# Fitting a minibinder to the sheet and loop of a pollen allergen protein

A binding site made largely of beta strands and a loop poses an awkward chemical problem. Nonpolar side chains lie among charged groups and exposed backbone, so a binder that covers the greasy patches risks stripping water from polar atoms without offering them a new partner. The target here, a Prochlorococcus protein annotated as a pollen allergen (possibly one domain of it), presented such a surface to a helical minibinder of 94 residues.

Target sequence: MKIFSNLFYFYLSFLLFILNFASYSYAIGNVEWVLLKENDDGKEWLDKGSIKPLPNGEISVLTKFFKNPTNSDDDGELSLYVMRINCNEKKFKDTSINGIPQFNSKWQTSNNDELIDVVIENSCSEFINNG

Starting binder sequence: REPLKNFTPEQKEFIKKFLEKIKENLGGVITIKDIKKGDLTDSQKEALVALLAKFFKEEGLPDLAEYAKKFDPKEYGDELLLNLKRFYEEEEEQ

In silico complex, binder last:
């Protein structure tokens, strides 16, 4: 009885250990950050592994923006965006910023924001080429 | 391209619900005081992001849950923690 219980416990512990390694591999292996552009406002990255096709010529993507410091007391600010993009109309809306959902967000153009322009252009190109 | 500055009423309600989930599920691991200080360990940040992903699913936002799972929990946890701290700072300024 004791020997059987110890073997069962050891076997179960070994299975749980293996499952933990598999879980770690999922999180790290899917992210591919690419720096798209840097200007006076900051830096914009696209996660090429995050591009998800949606109905009606839309996609969902994960992007990262680092806002440059505006003075010596400012260290800059990082923001992580989940964006929904209509590739036909070249419009977008943010669905999440830093883990906070954007309820009631509206479709809008880039309004000449160079960093948003490159996100739309590069993510839509990846969708067409890989779709 | 502007970072998130002020929370809407809907976002405040979402954050309040999530803070309640933290108390219910992580009350022995993360305190509100830890969140207000913005000072969590890497293990606490991993737990926080895992809870957020679960909470997104419960709130009918499965796409956001999927993205939460893709991120480095340390980096995403840092940005999430800063938003939670900012929520409390906004409440205190009023």
């Amino acid at each position: 009885m004791k020997i059987f219980s110890n073997l069962f416990y050891f076997y179960l512990s070994f299975l749980l250990f293996i499952l933990n390694f598999a879980s770690y591999s999922y999180a790290i292996g899917n992210v591919e950050w690419v720096l798209l552009k840097e200007n006076d406002d900051g830096k914009e990255w696209l996660d090429k592994g995050s591009i998800k096709p949606l109905p009606n010529g839309e996609i969902s993507v994960l992007t990262k923006f680092f806002k440059n410091p505006t003075n010596s007391d400012d260290d800059g600010e990082l923001s992580l965006y989940v964006m929904r993009i209509n590739c036909n109309e070249k419009k977008f809306k943010d669905t999440s910023i830093n883990g906070i959902p954007q309820f009631n967000s509206k479709w809008q153009t880039s309004n000449n924001d160079e960093l948003i322009d490159v996100v739309i252009e590069n993510s839509c190109s990846e969708f067409i080429n890989n779709g | 391209r502007e970072p998130l500055k002020n929370f809407t009423p809907e976002q405040k309600e979402f954050i309040k619900k999530f803070l309640e989930k933290i108390k219910e599920n992580l009350g022995g691991v993360i305190t509100i005081k830890d969140i207000k200080k913005g000072d969590l360990t890497d293990s606490q940040k991993e737990a926080l992001v895992a809870l957020l992903a679960k909470f997104f699913k419960e709130e009918g936002l499965p796409d956001l849950a999927e993205y939460a799972k893709k991120f480095d929990p340390k980096e995403y946890g840092d940005e999430l923690l800063l938003n939670l701290k900012r929520f409390y700072e906004e409440e205190e300024e009023q």

All structures and binding effects described here were computed, and none was measured. Each trial edited the parent, meaning the best binder up to that point, and edits were carried forward only when they improved predicted binding.

## The target's loop and the strands beside it

Trial 1 put tyrosine in place of Gln11, in the binder's first helix. The glutamine lay against target Ile100 and Phe103 and hydrogen-bonded to Gln102 and the backbone of Pro101. The variant was predicted to bind far less strongly than the parent. It could not be placed reliably on the target, so its contacts were unknown, but a bulky ring plausibly could not reproduce the amide's close fit to the loop.

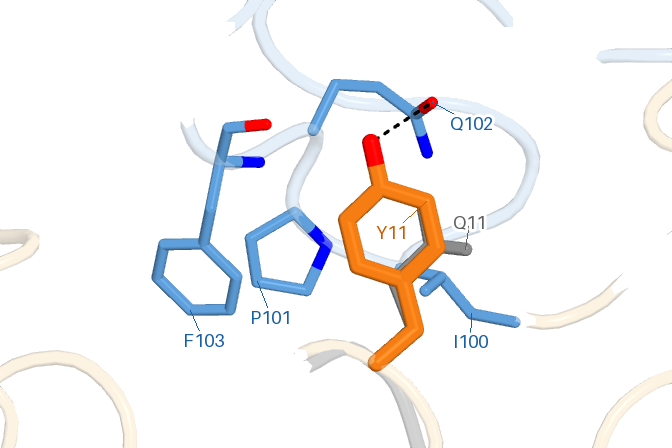
Tyrosine (orange) in place of binder Gln11 (gray), with target Ile100, Pro101, Gln102 and Phe103 in blue. Throughout, dashed lines are the polar contacts of just the one model drawn; the description keeps to bonds found in a majority of the models.

Trial 2 combined tryptophan in place of Phe14 with leucine in place of Phe71. The former, in the first helix, touched target Pro101 and Phe103, while the latter, in a loop, touched target Leu62. Together the edits kept predicted affinity near the parent's level. Both new residues retained those partners, and binder Lys70 gained contact with target Val31 and a salt bridge to Asp47. Preserving nonpolar character may have sufficed, although opposing effects could have cancelled.

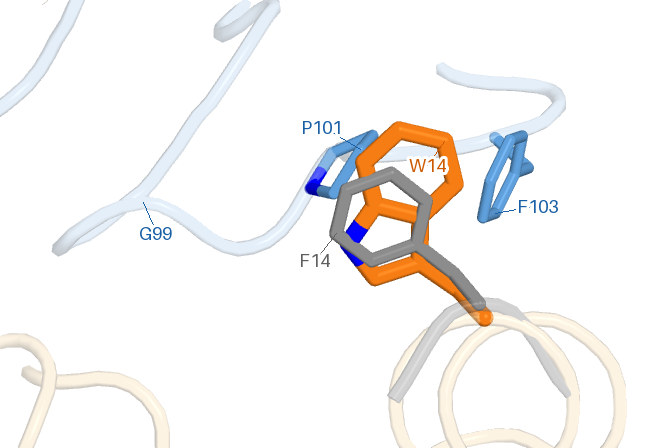
Tryptophan in place of binder Phe14, with target Gly99, Pro101 and Phe103.

Trial 3 placed serine in place of Phe56, a third-helix residue resting on target Gly99 and Pro101. When this edit entered the parent, modelled binding was essentially unchanged. Serine made no lasting contact with the target. Binder Leu64 exchanged target Val82 for Gly99, and binder Asp63 lost its salt bridge to target Lys52. The ring seemed dispensable, perhaps because the leucine partly covered for it.

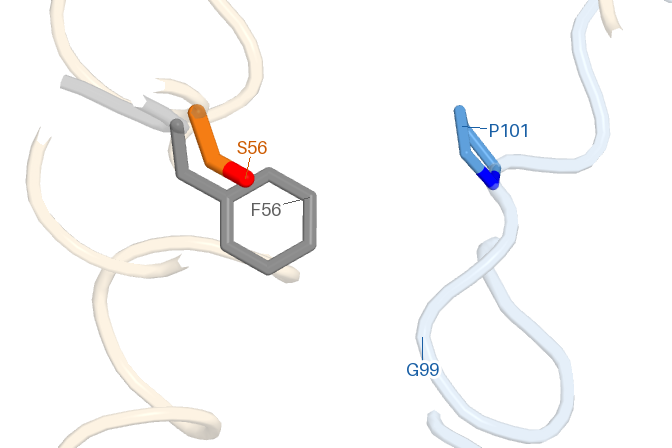
Serine in place of binder Phe56, with target Gly99 and Pro101.

Trial 4 used aspartate in place of Glu79, which reached from the fifth helix to target Leu78, Leu80 and Asn98. The resulting complex was predicted to be less tight than the parent's. Aspartate touched only the asparagine. With the charge conserved, the likely cost lay in withdrawing from both leucines while holding a carboxylate closer to the helix.

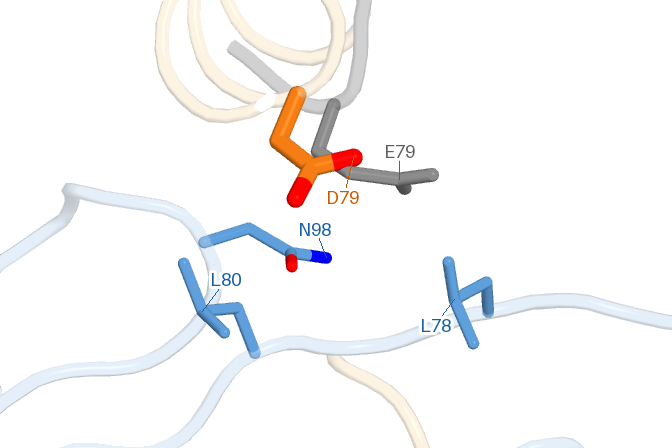
Aspartate in place of binder Glu79, with target Leu78, Leu80 and Asn98.

Trial 5 tested isoleucine in place of Leu64, a fourth-helix residue nestled among target Val82, Ser96 and Pro101. This variant was computed to bind less strongly than the parent. Isoleucine met target Thr95 and Ser96 but lost both nonpolar partners. Because the two residues are isomers, shape was the probable cause: branching next to the backbone moves bulk away from the tip of a side chain.

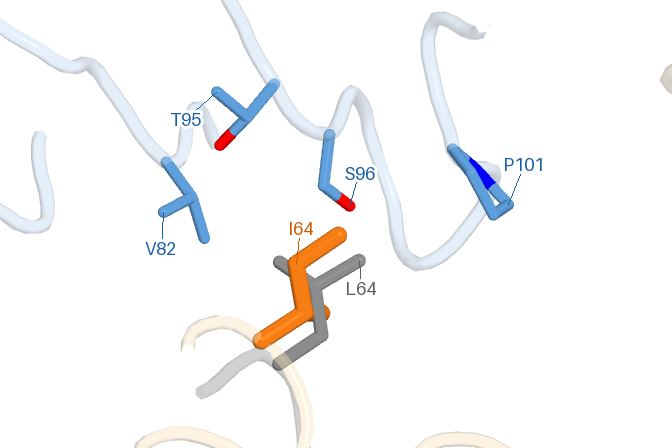
Isoleucine in place of binder Leu64, with target Val82, Thr95, Ser96 and Pro101.

Trial 6 introduced glutamine in place of Asn83, in the fifth helix. The asparagine touched target Ile100 and hydrogen-bonded to the backbone of Asn98. Relative to the parent, the edit raised predicted affinity, and it was carried forward. Glutamine lay against both target residues without that hydrogen bond. Its extra methylene may have allowed a snugger fit worth more than a bond for which water competes.

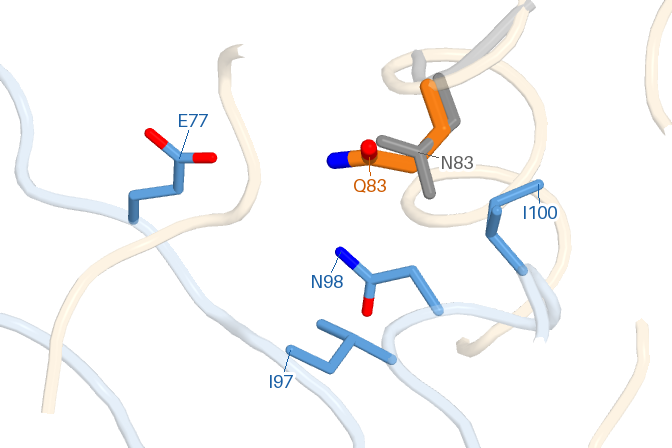
Glutamine in place of binder Asn83, with target Glu77, Ile97, Asn98 and Ile100.

## The binder's amino terminus and the region around its fourth helix

Trial 7 put tyrosine in place of Glu2, in the binder's opening loop. In the new parent, this glutamate formed a salt bridge with target Lys67 and used its backbone to hydrogen-bond to target Tyr81. With the edit introduced, predicted binding stayed about the same. Tyrosine only grazed target Tyr81 and Ile97, and several contacts elsewhere lapsed, while binder Phe7 reached target Ile100. The salt bridge apparently contributed little on balance.

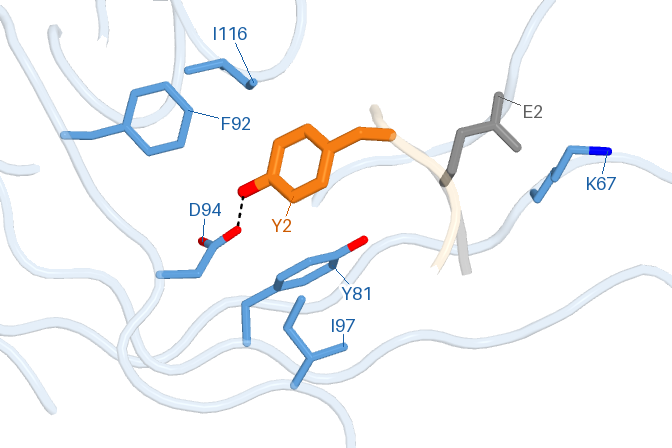
Tyrosine in place of binder Glu2, with target residues including Lys67, Tyr81 and Ile97.

Trial 8 examined methionine in place of Lys70, in the fourth helix. The lysine touched target Ile28, Val31 and Ser50, hydrogen-bonded to the backbones of Gly29 and Gly49, and paired with Asp47. The modelled complex was tighter than the parent's, so Met70 joined Gln83 in the next parent. Methionine kept only the contacts with target Ile28 and Ser50. Dehydrating a charged amine is expensive, and an uncharged chain of similar length probably covered this patch more cheaply.

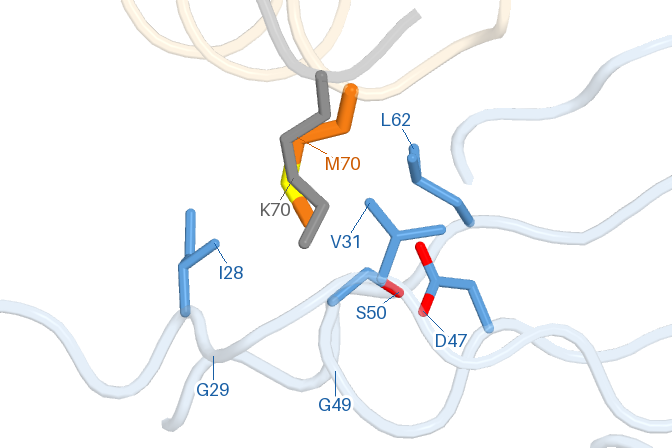
Methionine in place of binder Lys70, with target residues including Ile28, Val31, Asp47 and Ser50.

Trial 9 tested asparagine in place of Arg1. The terminal arginine formed salt bridges with target Glu44 and Asp94, hydrogen-bonded to Thr63 and, through its own backbone, Asp113, and lay against Phe65, Tyr81 and Ile116. The variant was predicted to bind about as strongly as the parent. Asparagine found no stable partner, and binder Pro3, Glu10 and Gln11 also shed contacts. The arginine's elaborate network may have done little more than repay the cost of desolvating and ordering a flexible chain end.

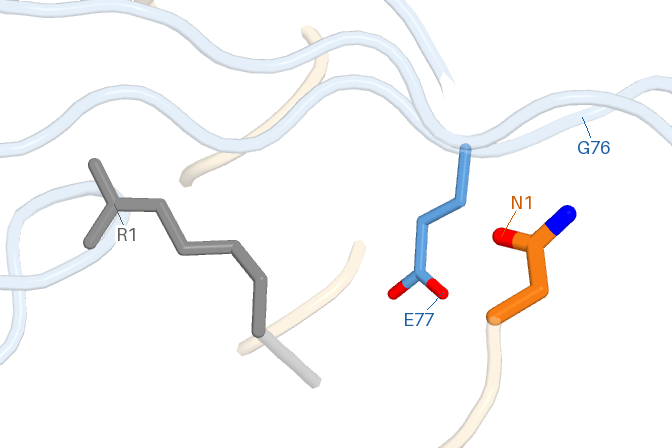
Asparagine in place of binder Arg1, with the old binder overlaid on the new pose and target Gly76 and Glu77 drawn.

Trial 10 paired tyrosine in place of Phe71 with serine in place of binder Leu80. The phenylalanine sat against target Trp33, Leu62 and Leu80, whereas the fifth-helix leucine merely brushed target Asn98 and Ile100. Against the parent, the pair sharply lowered predicted affinity. Tyrosine contacted target Val31, Trp33 and Leu62 and hydrogen-bonded to Asp47, but left target Leu80. Serine skimmed target Asn98 and Gly99, and other fifth-helix contacts disappeared. Either a displaced ring or a helix deprived of nonpolar support could have been responsible, and the trial did not separate them.

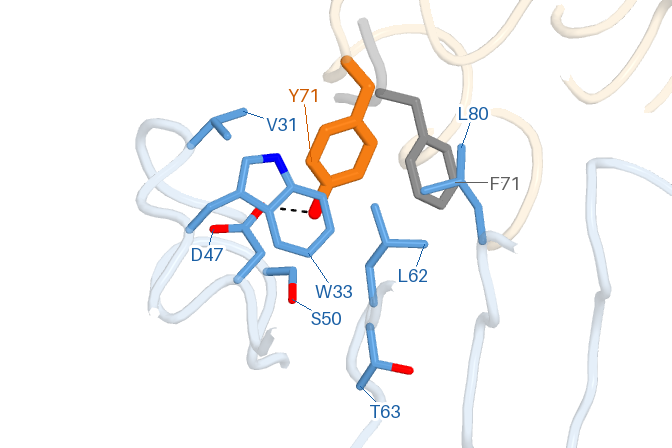
Tyrosine in place of binder Phe71, with target residues including Val31, Trp33, Asp47, Leu62 and Leu80.

## Loop-facing side chains and the start of the binder chain

Trial 11 used methionine in place of Phe14, whose ring lay against target Pro101 and Phe103. Introducing it into the parent greatly weakened computed binding. Methionine touched the same residues, although contacts elsewhere were lost, including the hydrogen bond from binder Glu10 to target Asn104. A flat aromatic face stacks well on both proline and phenylalanine, and a flexible thioether was probably a poor substitute. That reading also fitted the tolerance of tryptophan in trial 2.

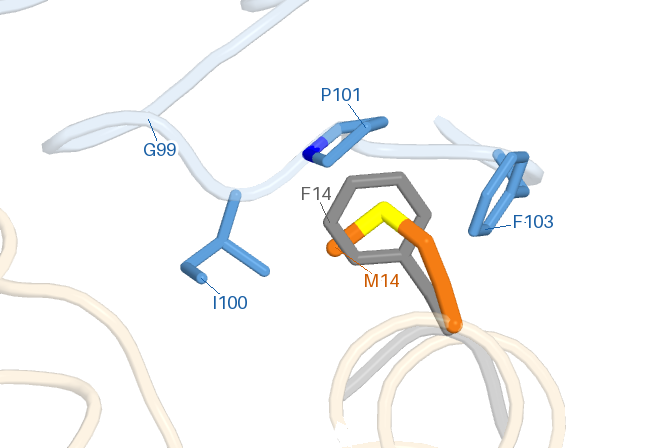
Methionine in place of binder Phe14, with target Gly99, Ile100, Pro101 and Phe103.

Trial 12 introduced aspartate in place of Pro3, an opening-loop residue touching target Lys67 and Glu77. The complex was predicted to be about as tight as the parent's. Aspartate sat near the like charge of target Glu77, while binder Glu2 lost its salt bridge and approached target Asp94. Water may have screened these repulsions around a mobile chain end.

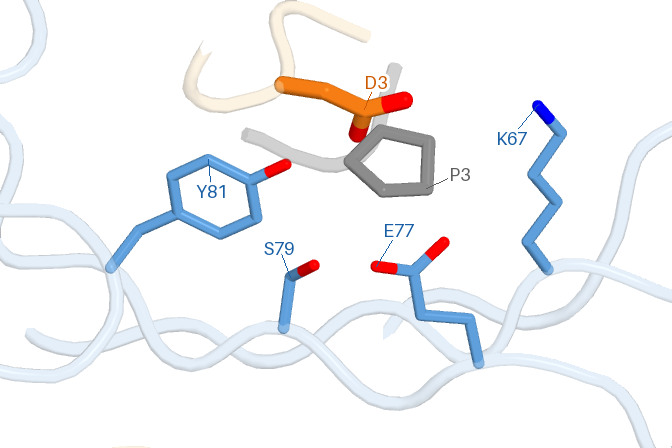
Aspartate in place of binder Pro3, with target Lys67, Glu77, Ser79 and Tyr81.

Trial 13 put threonine in place of Leu64, the side chain spanning target Val82, Ser96 and Pro101. The variant was expected to bind less strongly than the parent. Threonine kept only a glancing contact with target Ser96. Like isoleucine, it branches at the beta carbon, and both results suggested that leucine's reach from strand to loop mattered.

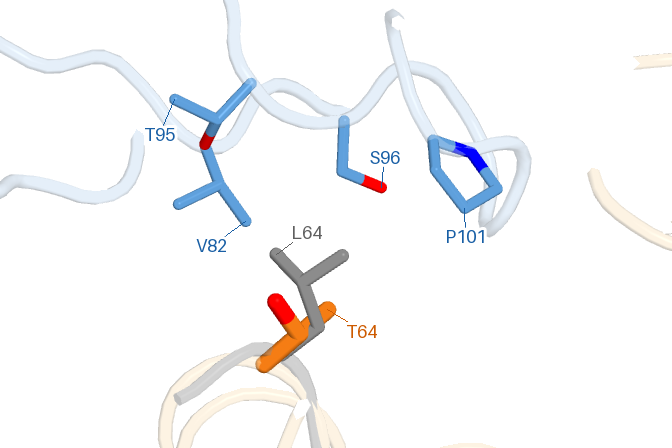
Threonine in place of binder Leu64, with target Val82, Thr95, Ser96 and Pro101.

Trial 14 combined tyrosine in place of Glu2 with phenylalanine in place of Glu10. Binder Glu2 engaged target Lys67 and Tyr81, while Glu10, in the first helix, touched target Phe103 and hydrogen-bonded to Asn104. The pair held predicted affinity near the parent's baseline. Tyrosine lightly brushed target Ser79 and Tyr81, and phenylalanine retained only the contact with target Phe103. Neither ring appeared to find enough nonpolar surface to offer a net gain.

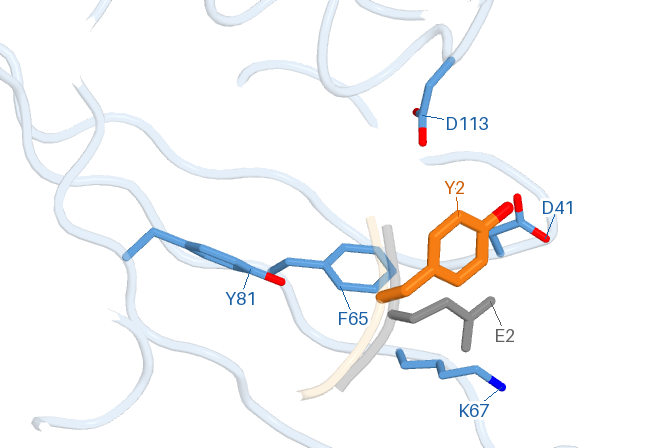
Tyrosine in place of binder Glu2, with target Asp41, Phe65, Lys67, Tyr81 and Asp113.

Trial 15 tested glutamine in place of Glu2, the salt-bridge partner of target Lys67. When the parent received this edit, modelled binding was essentially unchanged. The bridge disappeared, but the backbone hydrogen bond to target Tyr81 remained. Since glutamine removes the charge while nearly preserving shape, this was cleaner evidence that the charge mattered little.

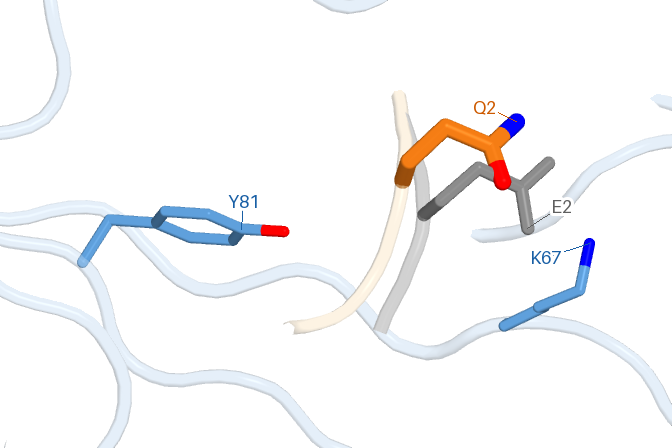
Glutamine in place of binder Glu2, with target Lys67 and Tyr81.

## Across the target's sheet and back to its loop

Trial 16 joined proline in place of Arg1 with glutamate in place of Tyr67. The arginine held its polar network and lay against target Phe65, Tyr81 and Ile116. The fourth-helix tyrosine touched target Ser50, Ser60, Leu62 and Val82, hydrogen-bonding to both serines. The predicted complex was tighter than the parent's, and both edits were carried forward.

Proline settled against target Phe65, Leu115 and Ile116, while glutamate hydrogen-bonded to target Ser60 and touched Val82. Binder Pro3, Leu64 and Phe71 gained contacts with target Phe65, Thr95 and Val82, respectively, even as several salt bridges vanished. A rigid terminus on a nonpolar patch may have helped, as may a smaller residue that let the helix settle, but neither edit could be credited alone.

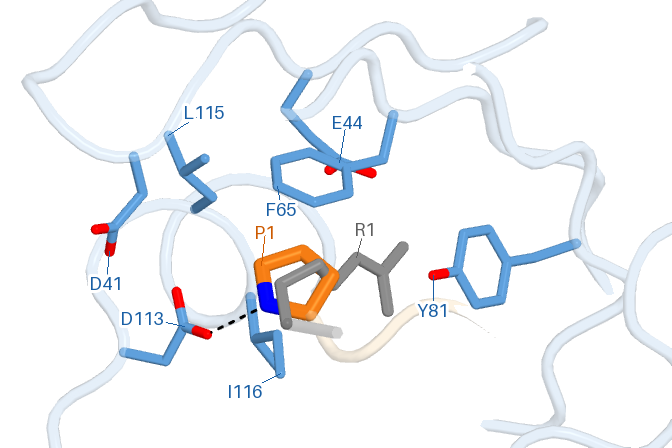
Proline in place of binder Arg1, with target residues including Glu44, Phe65, Tyr81, Leu115 and Ile116.

Trial 17 introduced tyrosine in place of Ile15, a first-helix residue in contact with target Ile100. The variant was computed to bind far less strongly than the parent. Tyrosine kept that contact and added a hydrogen bond to the backbone of target Gly99, so the contacts did not explain the loss. Crowding beside the loop was one possibility.

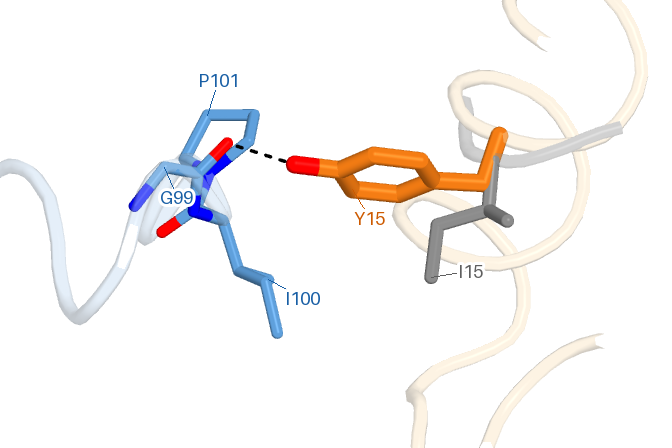
Tyrosine in place of binder Ile15, with target Gly99, Ile100 and Pro101.

Trial 18 used histidine in place of Glu79, which still lay along target Leu78, Leu80 and Asn98. Compared with the parent, the edit left predicted affinity about level. Histidine retained these partners and hydrogen-bonded to the backbone of target Leu78, while salt bridges formed and some packing lapsed elsewhere. Covering the strand seemed more important here than carrying a negative charge.

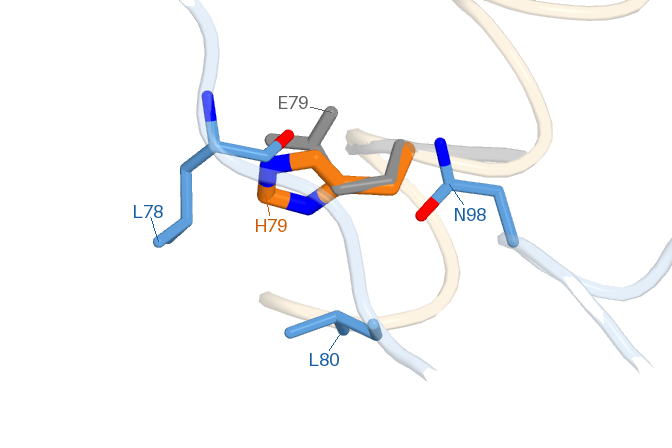
Histidine in place of binder Glu79, with target Leu78, Leu80 and Asn98.

Trial 19 paired leucine in place of Glu67 with alanine in place of Glu79. The first glutamate engaged target Ser60 and Val82, and the second target Leu78, Leu80 and Asn98. With both edits in the parent, predicted binding hardly changed. Leucine moved onto target Leu62, and alanine still touched target Leu80 and Asn98. Unless the edits offset each other, neither carboxylate was essential. Aspartate's earlier penalty therefore probably reflected a poorly placed charge or the loss of target Leu80 more than shortness itself.

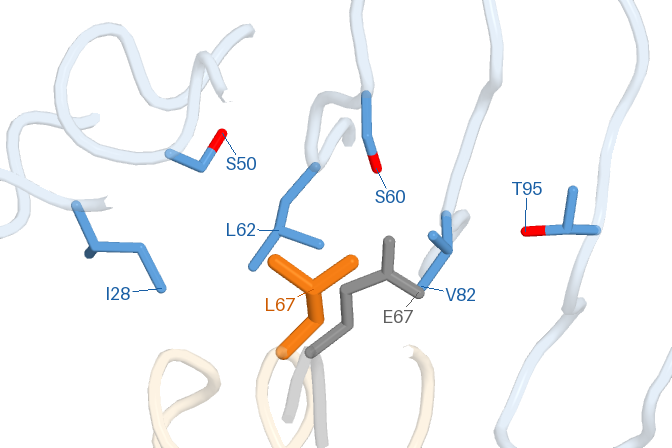
Leucine in place of binder Glu67, with target residues including Ser50, Ser60, Leu62 and Val82.

## The whole interface

The best design came from trial 16. It carried proline in place of Arg1, glutamate in place of Tyr67, methionine in place of Lys70 and glutamine in place of Asn83. Its interface was modelled with confidence, and its predicted binding was far stronger than that of the starting binder.

Final binder sequence: PEPLKNFTPEQKEFIKKFLEKIKENLGGVITIKDIKKGDLTDSQKEALVALLAKFFKEEGLPDLAEEAKMFDPKEYGDELLLQLKRFYEEEEEQ

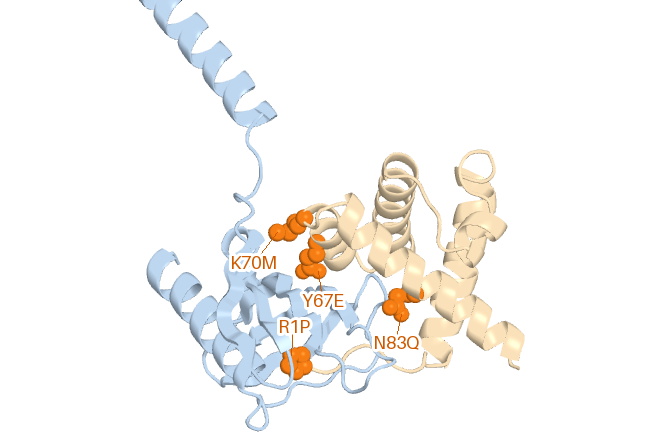
The whole final complex, with the target in pale blue, the binder in pale orange and side chains that differ from the start as orange spheres.

Above all, the predictions favored a close fit around the target loop from Asn98 to Phe103. On the binder, that meant glutamine at position 11, an aromatic ring at 14, a compact nonpolar residue such as isoleucine at 15, leucine at 64 and glutamine at 83. Toward the sheet, they favored methionine over lysine at binder position 70 and a residue at 79 that stayed in contact with target Leu80. Binder Pro1 and Glu67 were favored as a pair, while the side chains at 2, 3, 10 and 56 tolerated the changes tried.

The predictions argued against tyrosine at binder position 11 or 15, methionine at 14, beta-branched residues at 64, aspartate at 79, and tyrosine at 71 combined with serine at 80. Added hydrogen bonds and salt bridges were unreliable guides, and predicted affinity for this target appeared to depend more on side chains shaped to fit its loop and the neighboring nonpolar patches.